# Substitutions in a nanobody modelled against a DUF2922 protein

An isoleucine in a surface loop of the target, a DUF2922 domain-containing protein from Carnobacteriaceae, offers a binder both a hydrophobic side chain and a backbone available for hydrogen bonding. The binder here is a 124-residue nanobody. All structures and effects on binding are computational predictions, not measurements.

Target sequence (possibly one domain of the protein): MAKSLELRFGTSLGKTKAMSVKDPILNLTTEKAQQAMNSIISLNMFQLEGANPYATVVGARYVERVVEDIFEVE

Starting nanobody: QVQLQQSGGGLVQAGGSLRLSCAASGRTSSIFAYGWFRQAPGKEREFVGGISLILATITYADSVRGRFTISRDDAKATVYLQMNSLKPEDTAVYYCATQDTLSPLSSASTYAIWGQGTQVTVSS

This is the structural model for those sequences.
């Protein structure tokens, strides 16, 4: 099963925005996830021509989708 | 968008040293990590080493650990691969590449932008 990583940020306009990572580094600790998210915020700090999409850290989580078919028409 | 210009490389005798350069231009703020890969004739492309800017980590393949060193010049947006104690089996085309995501440094399929390649030939 494939996992994705969801990095959830607060924007400078007070909204929440997520970055979804396909094929992520697995088993990130809280400390490393926060370090990565802070680095992403720093990288985007001077590129805004509008709202900064990544201003604060909200959370990080791994997401795994499980599909079980009941049936499939040929 | 990001563009990569590689330089360095060439012919060297076994035991010698070379330094490869990978200069990034364009939207370099989108770069989360750099990777170095190599491909010898008749072989699959293999990971050599990488540097994550957002995790502040450097990782090497076992085959080059202790002989190769990755460094970065922040002001020039340039990453270097210092190759020491070179062996004939290090002969390959070397590629630098960049990630814009948080994936394992060794996973070639997660690299979005690739350099043109630099030939390294190590004679015995």
């Amino acid at each position: 099963m494939a996992k994705s990583l969801e990095l959830r940020f607060g924007t400078s306009l007070g909204k929440t925005k997520a970055m979804s990572v396909k094929d992520p580094i697995l088993n990130l600790t809280t400390e490393k996830a926060q370090q990565a998210m802070n680095s992403i915020i720093s990288l985007n700090m001077f590129q805004l021509e509008g709202a900064n999409p990544y201003a604060t850290v909200v959370g990080a989580r791994y997401v795994e989708r499980v599909v079980e078919d009941i049936f499939e028409v040929e | 968008q990001v563009q990569l210009q590689q330089s360095g490389g060439g012919l060297v005798q076994a035991g010698g040293s070379l330094r490869l350069s990978c200069a990034a231009s364009g939207r370099t703020s989108s770069i989360f990590a750099y990777g170095w890969f190599r491909q010898a004739p008749g072989k699959e492309r293999e990971f050599v080493g990488g540097i994550s800017l957002i995790l502040a980590t450097i990782t090497y393949a076992d085959s080059v650990r202790g002989r190769f060193t990755i460094s970065r010049d922040d002001a020039k947006a340039t990453v270097y691969l210092q190759m020491n104690s070179l062996k004939p089996e290090d002969t390959a085309v070397y590629y630098c590449a960049t990630q814009d995501t948080l994936s394992p440094l060794s996973s070639a399929s997660t690299y979005a932008i690739w350099g043109q390649g630099t030939q390294v030939t190590v004679s015995s």

Numbering is sequential along each chain rather than by an antibody scheme. The loop isoleucine is target I25, which meets CDR3 of the nanobody. CDR2 lies against the target helix running through K32 and S39, and CDR1 reaches target M19, I40, L43 and Q47. Each trial modifies the working design, meaning the best so far, and is compared with it.

## Trial 1: F32W

Binder F32, in CDR1, packs against target M19, I40 and L43. With tryptophan in its place, predicted binding is weaker. W32 keeps M19 and I40 but loses L43, and binder P104 separates from target P24. The larger indole probably fits this hydrophobic patch less well, and F32 is retained.

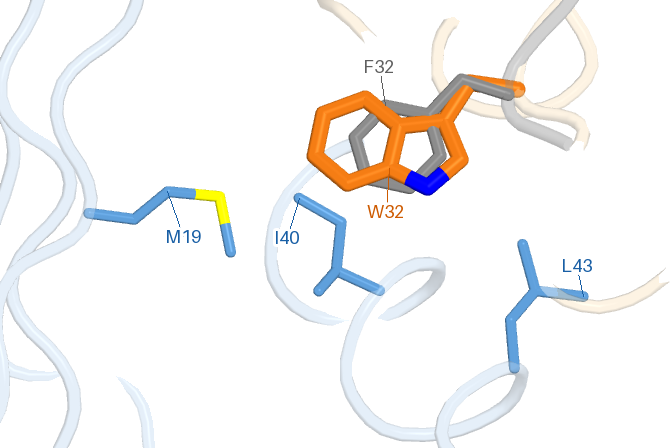
Binder F32W near target M19, I40 and L43, with the old side chain in gray, the new one in orange and target residues in blue. Here and below, any dashes link polar atoms that lie close in one sampled model; a bond that most other predictions lack is treated as absent in the text.

## Trial 2: L55Y and S103I

In CDR2, L55 rests against target K32 and hydrogen-bonds through its backbone to Q35. In CDR3, S103 hydrogen-bonds to the backbone of target K22 and D23. The calculation strongly disfavors the pair, which yields no reliable binding geometry and is dropped. Isoleucine lacks the serine hydroxyl, a plausible cost, but the two effects cannot be separated.

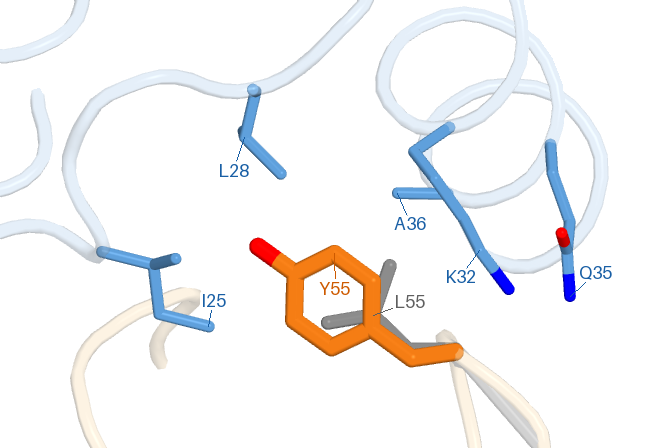
L55Y, laid onto the earlier design's pose, with target I25, L28, K32, Q35 and A36.

## Trial 3: T101L

T101, in CDR3, only grazes target V21. The leucine variant ranks far lower and cannot be placed on the target with confidence, so threonine stays. So light a contact does not explain the loss; threonine may instead help shape the loop.

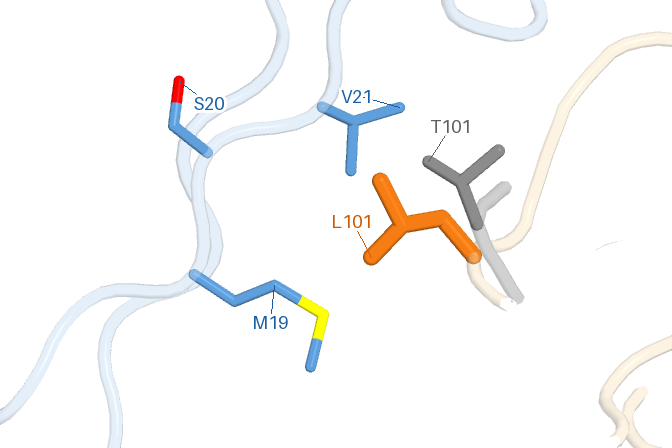
T101L, superimposed on the earlier design's pose, beside target M19, S20 and V21.

## Trial 4: I54N and S103Y

CDR2 residue I54 packs against target S39 and I40 and makes a backbone hydrogen bond to S39, while S103 bonds to the target loop backbone. Together the substitutions are predicted to destabilize the complex severely, and neither is kept. No dependable pose emerges. Asparagine removes hydrophobic surface and tyrosine adds bulk, and either could be responsible.

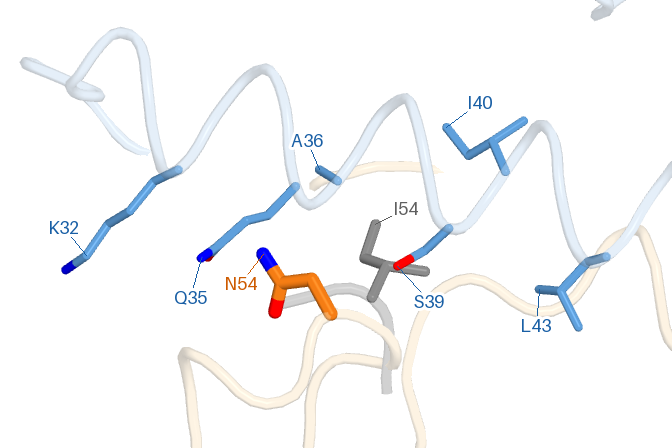
I54N with target K32, Q35, A36, S39, I40 and L43.

## Trial 5: L102F

L102, in CDR3, packs against target V21 and I25 and shares a backbone-to-backbone hydrogen bond with I25. Predicted binding is much weaker with phenylalanine, and the binder's position becomes uncertain. A rigid ring may not fit where leucine does without pushing the two backbones apart. Leucine is retained.

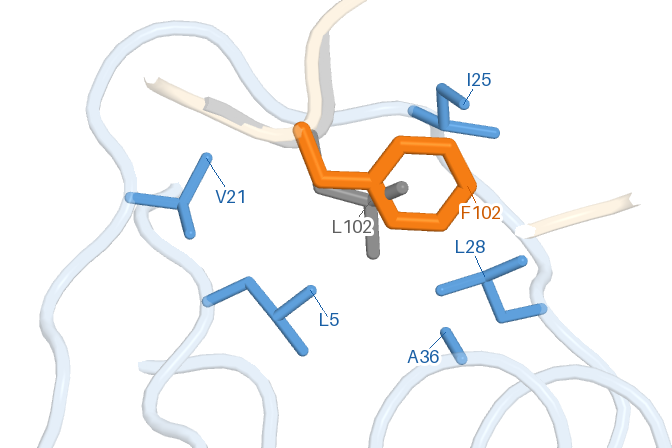
L102F, laid onto the earlier design's pose, among target L5, V21, I25, L28 and A36.

## Trial 6: T28M

Binder T28, in CDR1, has no persistent contact with the target. The methionine variant ranks about the same and is not adopted. It makes no lasting contact either, which suggests that this position lies outside the interface.

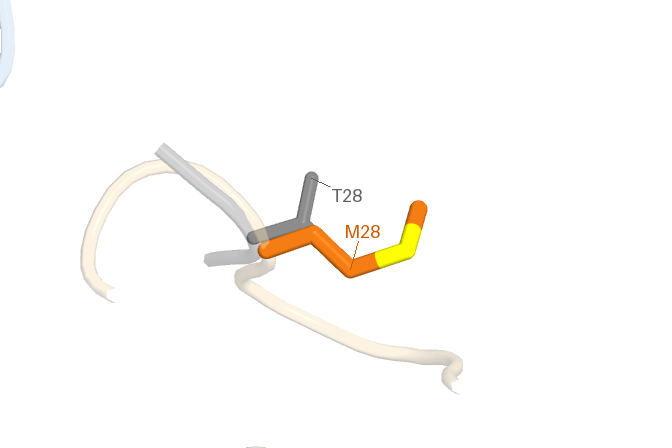
T28M, with no target residue near enough to be drawn.

## Trial 7: F32L and T101W

Binder F32 covers target M19, I40 and L43, and T101 sits at the edge of V21. This combination ranks far lower, gives no trustworthy pose and is discarded. Since T101L alone is very costly, position 101 could account for the result, leaving the effect of leucine at 32 unresolved.

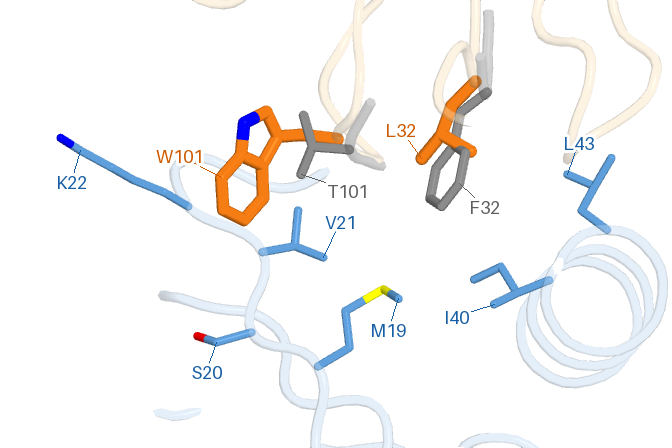
F32L and T101W with target M19, S20, V21, K22, I40 and L43.

## Trial 8: I31T

I31, in CDR1, does not touch the target consistently. Predicted binding is essentially unchanged with threonine, and the working design stays as it is. T31 brushes target L43, while binder P104 loses target P24. Neither difference appears to matter much.

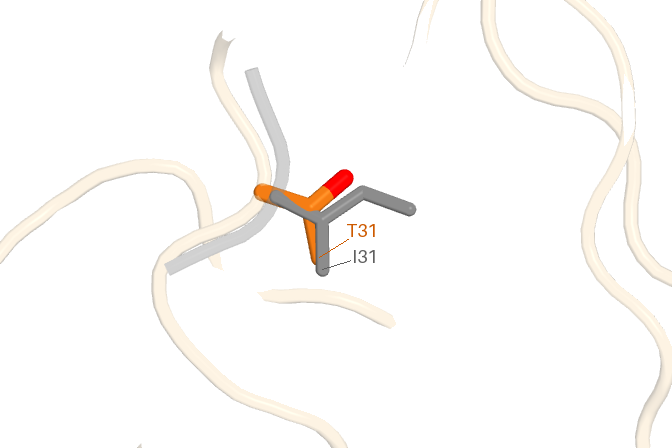
I31T, with no target residue within drawing range.

## Trial 9: S103Y

Binder S103, which hydrogen-bonds to the backbone of target K22 and D23, is now replaced on its own. The calculation strongly disfavors tyrosine and finds no convincing pose, so serine remains. Tyrosine also has a hydroxyl, but probably holds it too far out to make the same bonds. This substitution is sufficient to explain trial 4, so the effect of I54N remains unknown.

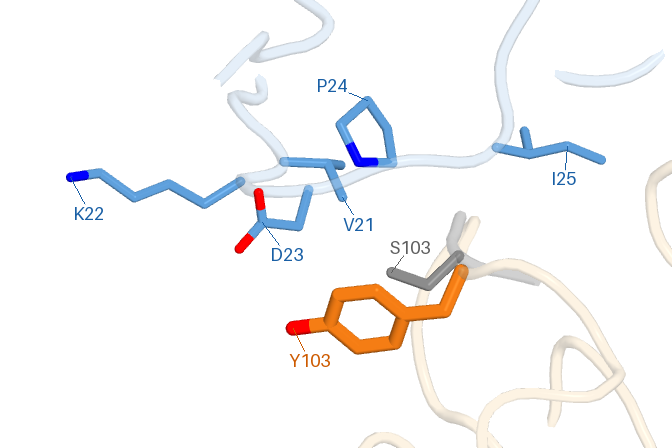
S103Y beside target V21, K22, D23, P24 and I25.

## Trial 10: F32M

Methionine replaces the binder ring that contacts target M19, I40 and L43. The variant ranks lower and is set aside. M32 keeps I40 but trades M19 and L43 for M45, and the links from binder S29 to target Q47 and from binder P104 to target P24 disappear. A flexible chain may seat CDR1 less firmly than a six-membered ring.

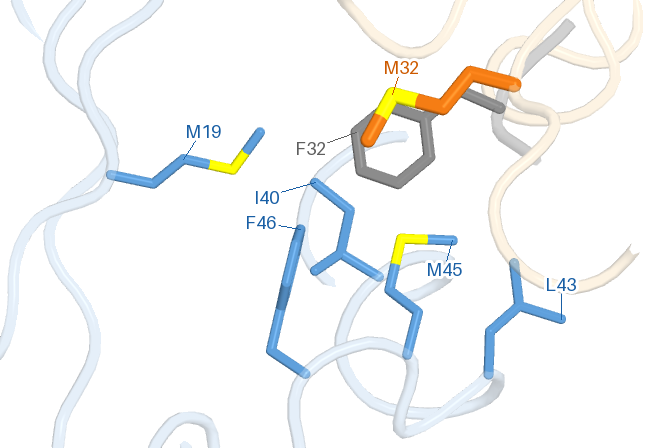
F32M with target M19, I40, L43, M45 and F46.

## Trial 11: S29I and L55W

S29, in CDR1, hydrogen-bonds to target Q47, and L55 contacts target K32 and Q35. The pair is predicted to stabilize the complex, and both substitutions enter the working design.

I29 gives up the Q47 bond and finds no regular partner. W55 packs against target I25, L28, K32 and A36, and hydrogen-bonds to the K32 backbone, while the Q35 bond is lost. Elsewhere, binder I54 releases target I40 and binder P104 releases target P24. The indole plausibly fills a hydrophobic recess between loop and helix, although neither substitution is tested alone. The result also suggests that the loss in trial 2 need not have come from an aromatic ring at 55.

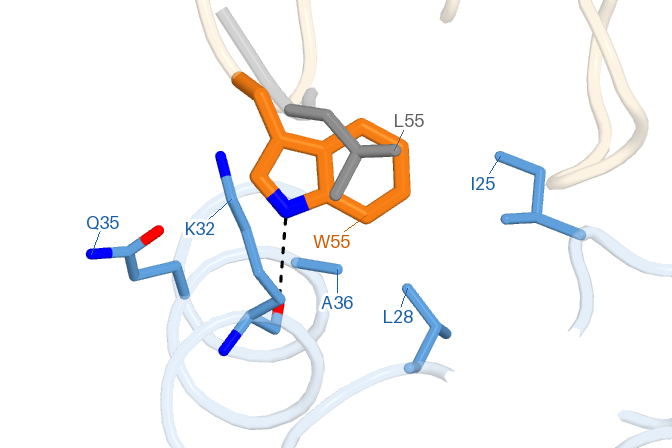
L55W with target I25, L28, K32, Q35 and A36.

## Trial 12: T101I and P104V

In CDR3 of the new working design, T101 lightly touches target V21 and P104 packs against I25. Predicted binding is far weaker with the two substitutions, which leave no well-defined pose and are rejected. Losing the threonine hydroxyl or the proline's backbone constraint could each disturb the loop.

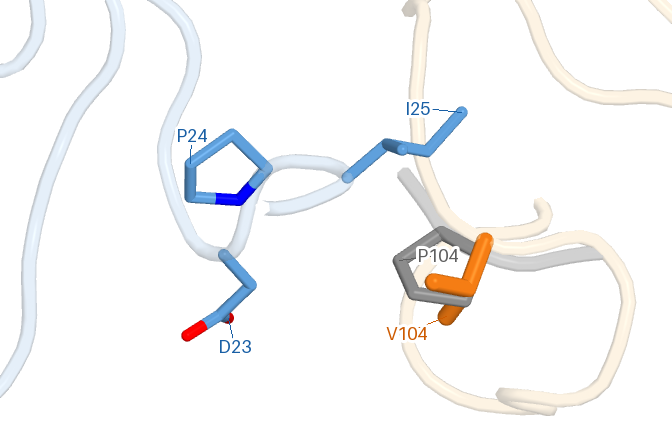
P104V, laid onto the earlier design's pose, near target D23, P24 and I25.

## Trial 13: T101D and P104I

The same binder residues, next to target V21 and I25, become aspartate and isoleucine. The variant ranks far lower and is not carried forward.

D101 just reaches target K22. I104 packs against target D23 and I25 and forms a backbone-to-backbone hydrogen bond with D23, which also gains packing from binder S103 and a hydrogen bond from binder S107. However, the hydrogen bonds from binder I54 to target S39, from W55 to K32 and from L102 to I25 all break. CDR3 seems to shift toward D23 at the expense of more valuable anchors.

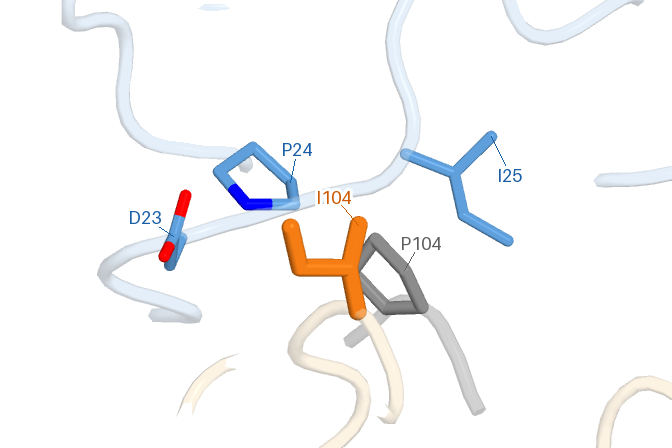
P104I with target D23, P24 and I25.

## Trial 14: S103V and P104L

Binder S103 bonds to the backbone of target K22 and D23, and P104 lies on I25. These substitutions are predicted to destabilize the complex greatly, and the working design is unchanged. No pose is credible enough to interpret. The pair removes both a hydroxyl and a backbone constraint, and their separate costs are unknown.

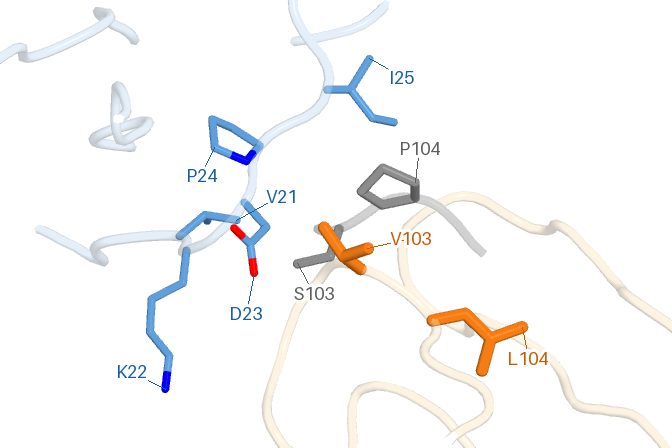
S103V and P104L with target V21, K22, D23, P24 and I25.

## Trial 15: S103N

Asparagine replaces the binder serine that bonds to the backbone of target K22 and D23. The calculation heavily disfavors it and does not settle on a binding mode, so S103 stays. Polarity alone appears insufficient. A need for a short side chain with a hydroxyl would fit every replacement tried here.

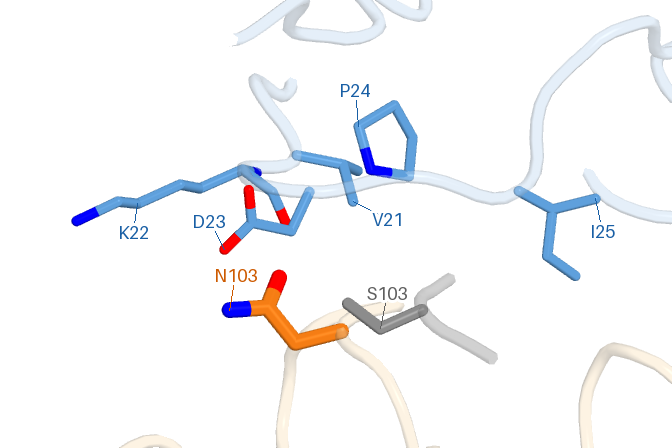
S103N beside target V21, K22, D23, P24 and I25.

## Trial 16: F32Y

In the working design, binder F32 packs against target M19 and I40. With tyrosine, predicted binding is stronger, and the substitution is kept. Y32 leaves M19, packs against target I40, L43 and N44, and hydrogen-bonds to N44. Binder L53 also gains contact with target L43. Tyrosine probably preserves the fit of the six-membered ring while adding a hydroxyl for the polar edge of the patch, a combination that tryptophan, methionine and leucine lack.

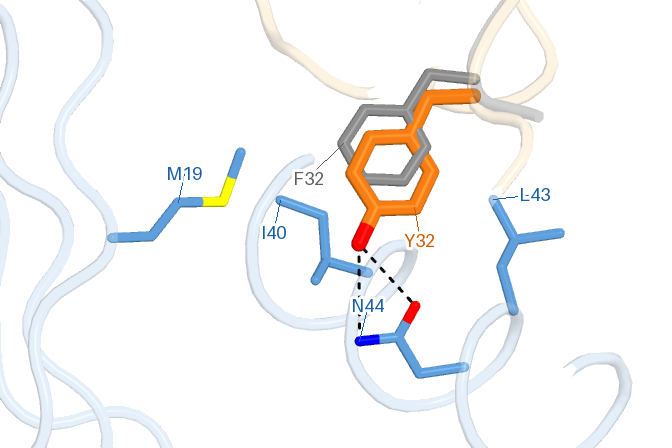
F32Y with target M19, I40, L43 and N44.

## The resulting design

The best design is that of trial 16, carrying S29I, F32Y and L55W. It ranks far higher than the starting nanobody, and its predicted interface is of moderate confidence.

Final nanobody: QVQLQQSGGGLVQAGGSLRLSCAASGRTISIYAYGWFRQAPGKEREFVGGISLIWATITYADSVRGRFTISRDDAKATVYLQMNSLKPEDTAVYYCATQDTLSPLSSASTYAIWGQGTQVTVSS

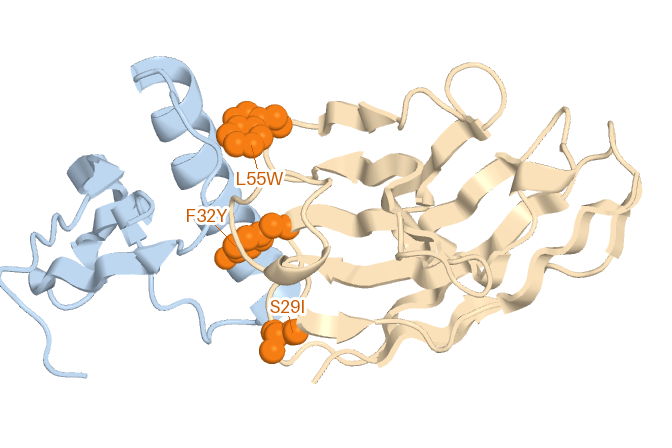
The whole final complex, with the target in pale blue, the binder in pale orange and side chains that differ from the start as orange spheres.

## What the target wants from a binder

Against the target's helical surface, the predictions favor tyrosine at binder position 32, covering I40 and L43 and bonding to N44. Tryptophan and methionine there both rank below phenylalanine. Nearby, binder S30 bonds to target N44, the I31 backbone bonds to Q47, and L53 packs against L43. Binder I54 lies on target A36 and S39, with a backbone bond to S39. Tryptophan at binder position 55 spans target I25, L28, K32 and A36, though its support comes only in combination with S29I.

At the target loop, the predictions favor leaving CDR3 intact. Binder L102 packs against target V21, A36 and I40 and pairs with the I25 backbone, the small S103 bonds to the D23 backbone, and P104 rests on I25. The substitutions to avoid most clearly are leucine at 101, phenylalanine at 102, and tyrosine or asparagine at 103. Replacing P104 is disfavored only in paired substitutions, so its role is less certain. The substitutions tried at binder positions 28 and 31 make little predicted difference, and extra contacts with target D23 are not favored when they come at the cost of the hydrogen bonds to I25, K32 and S39.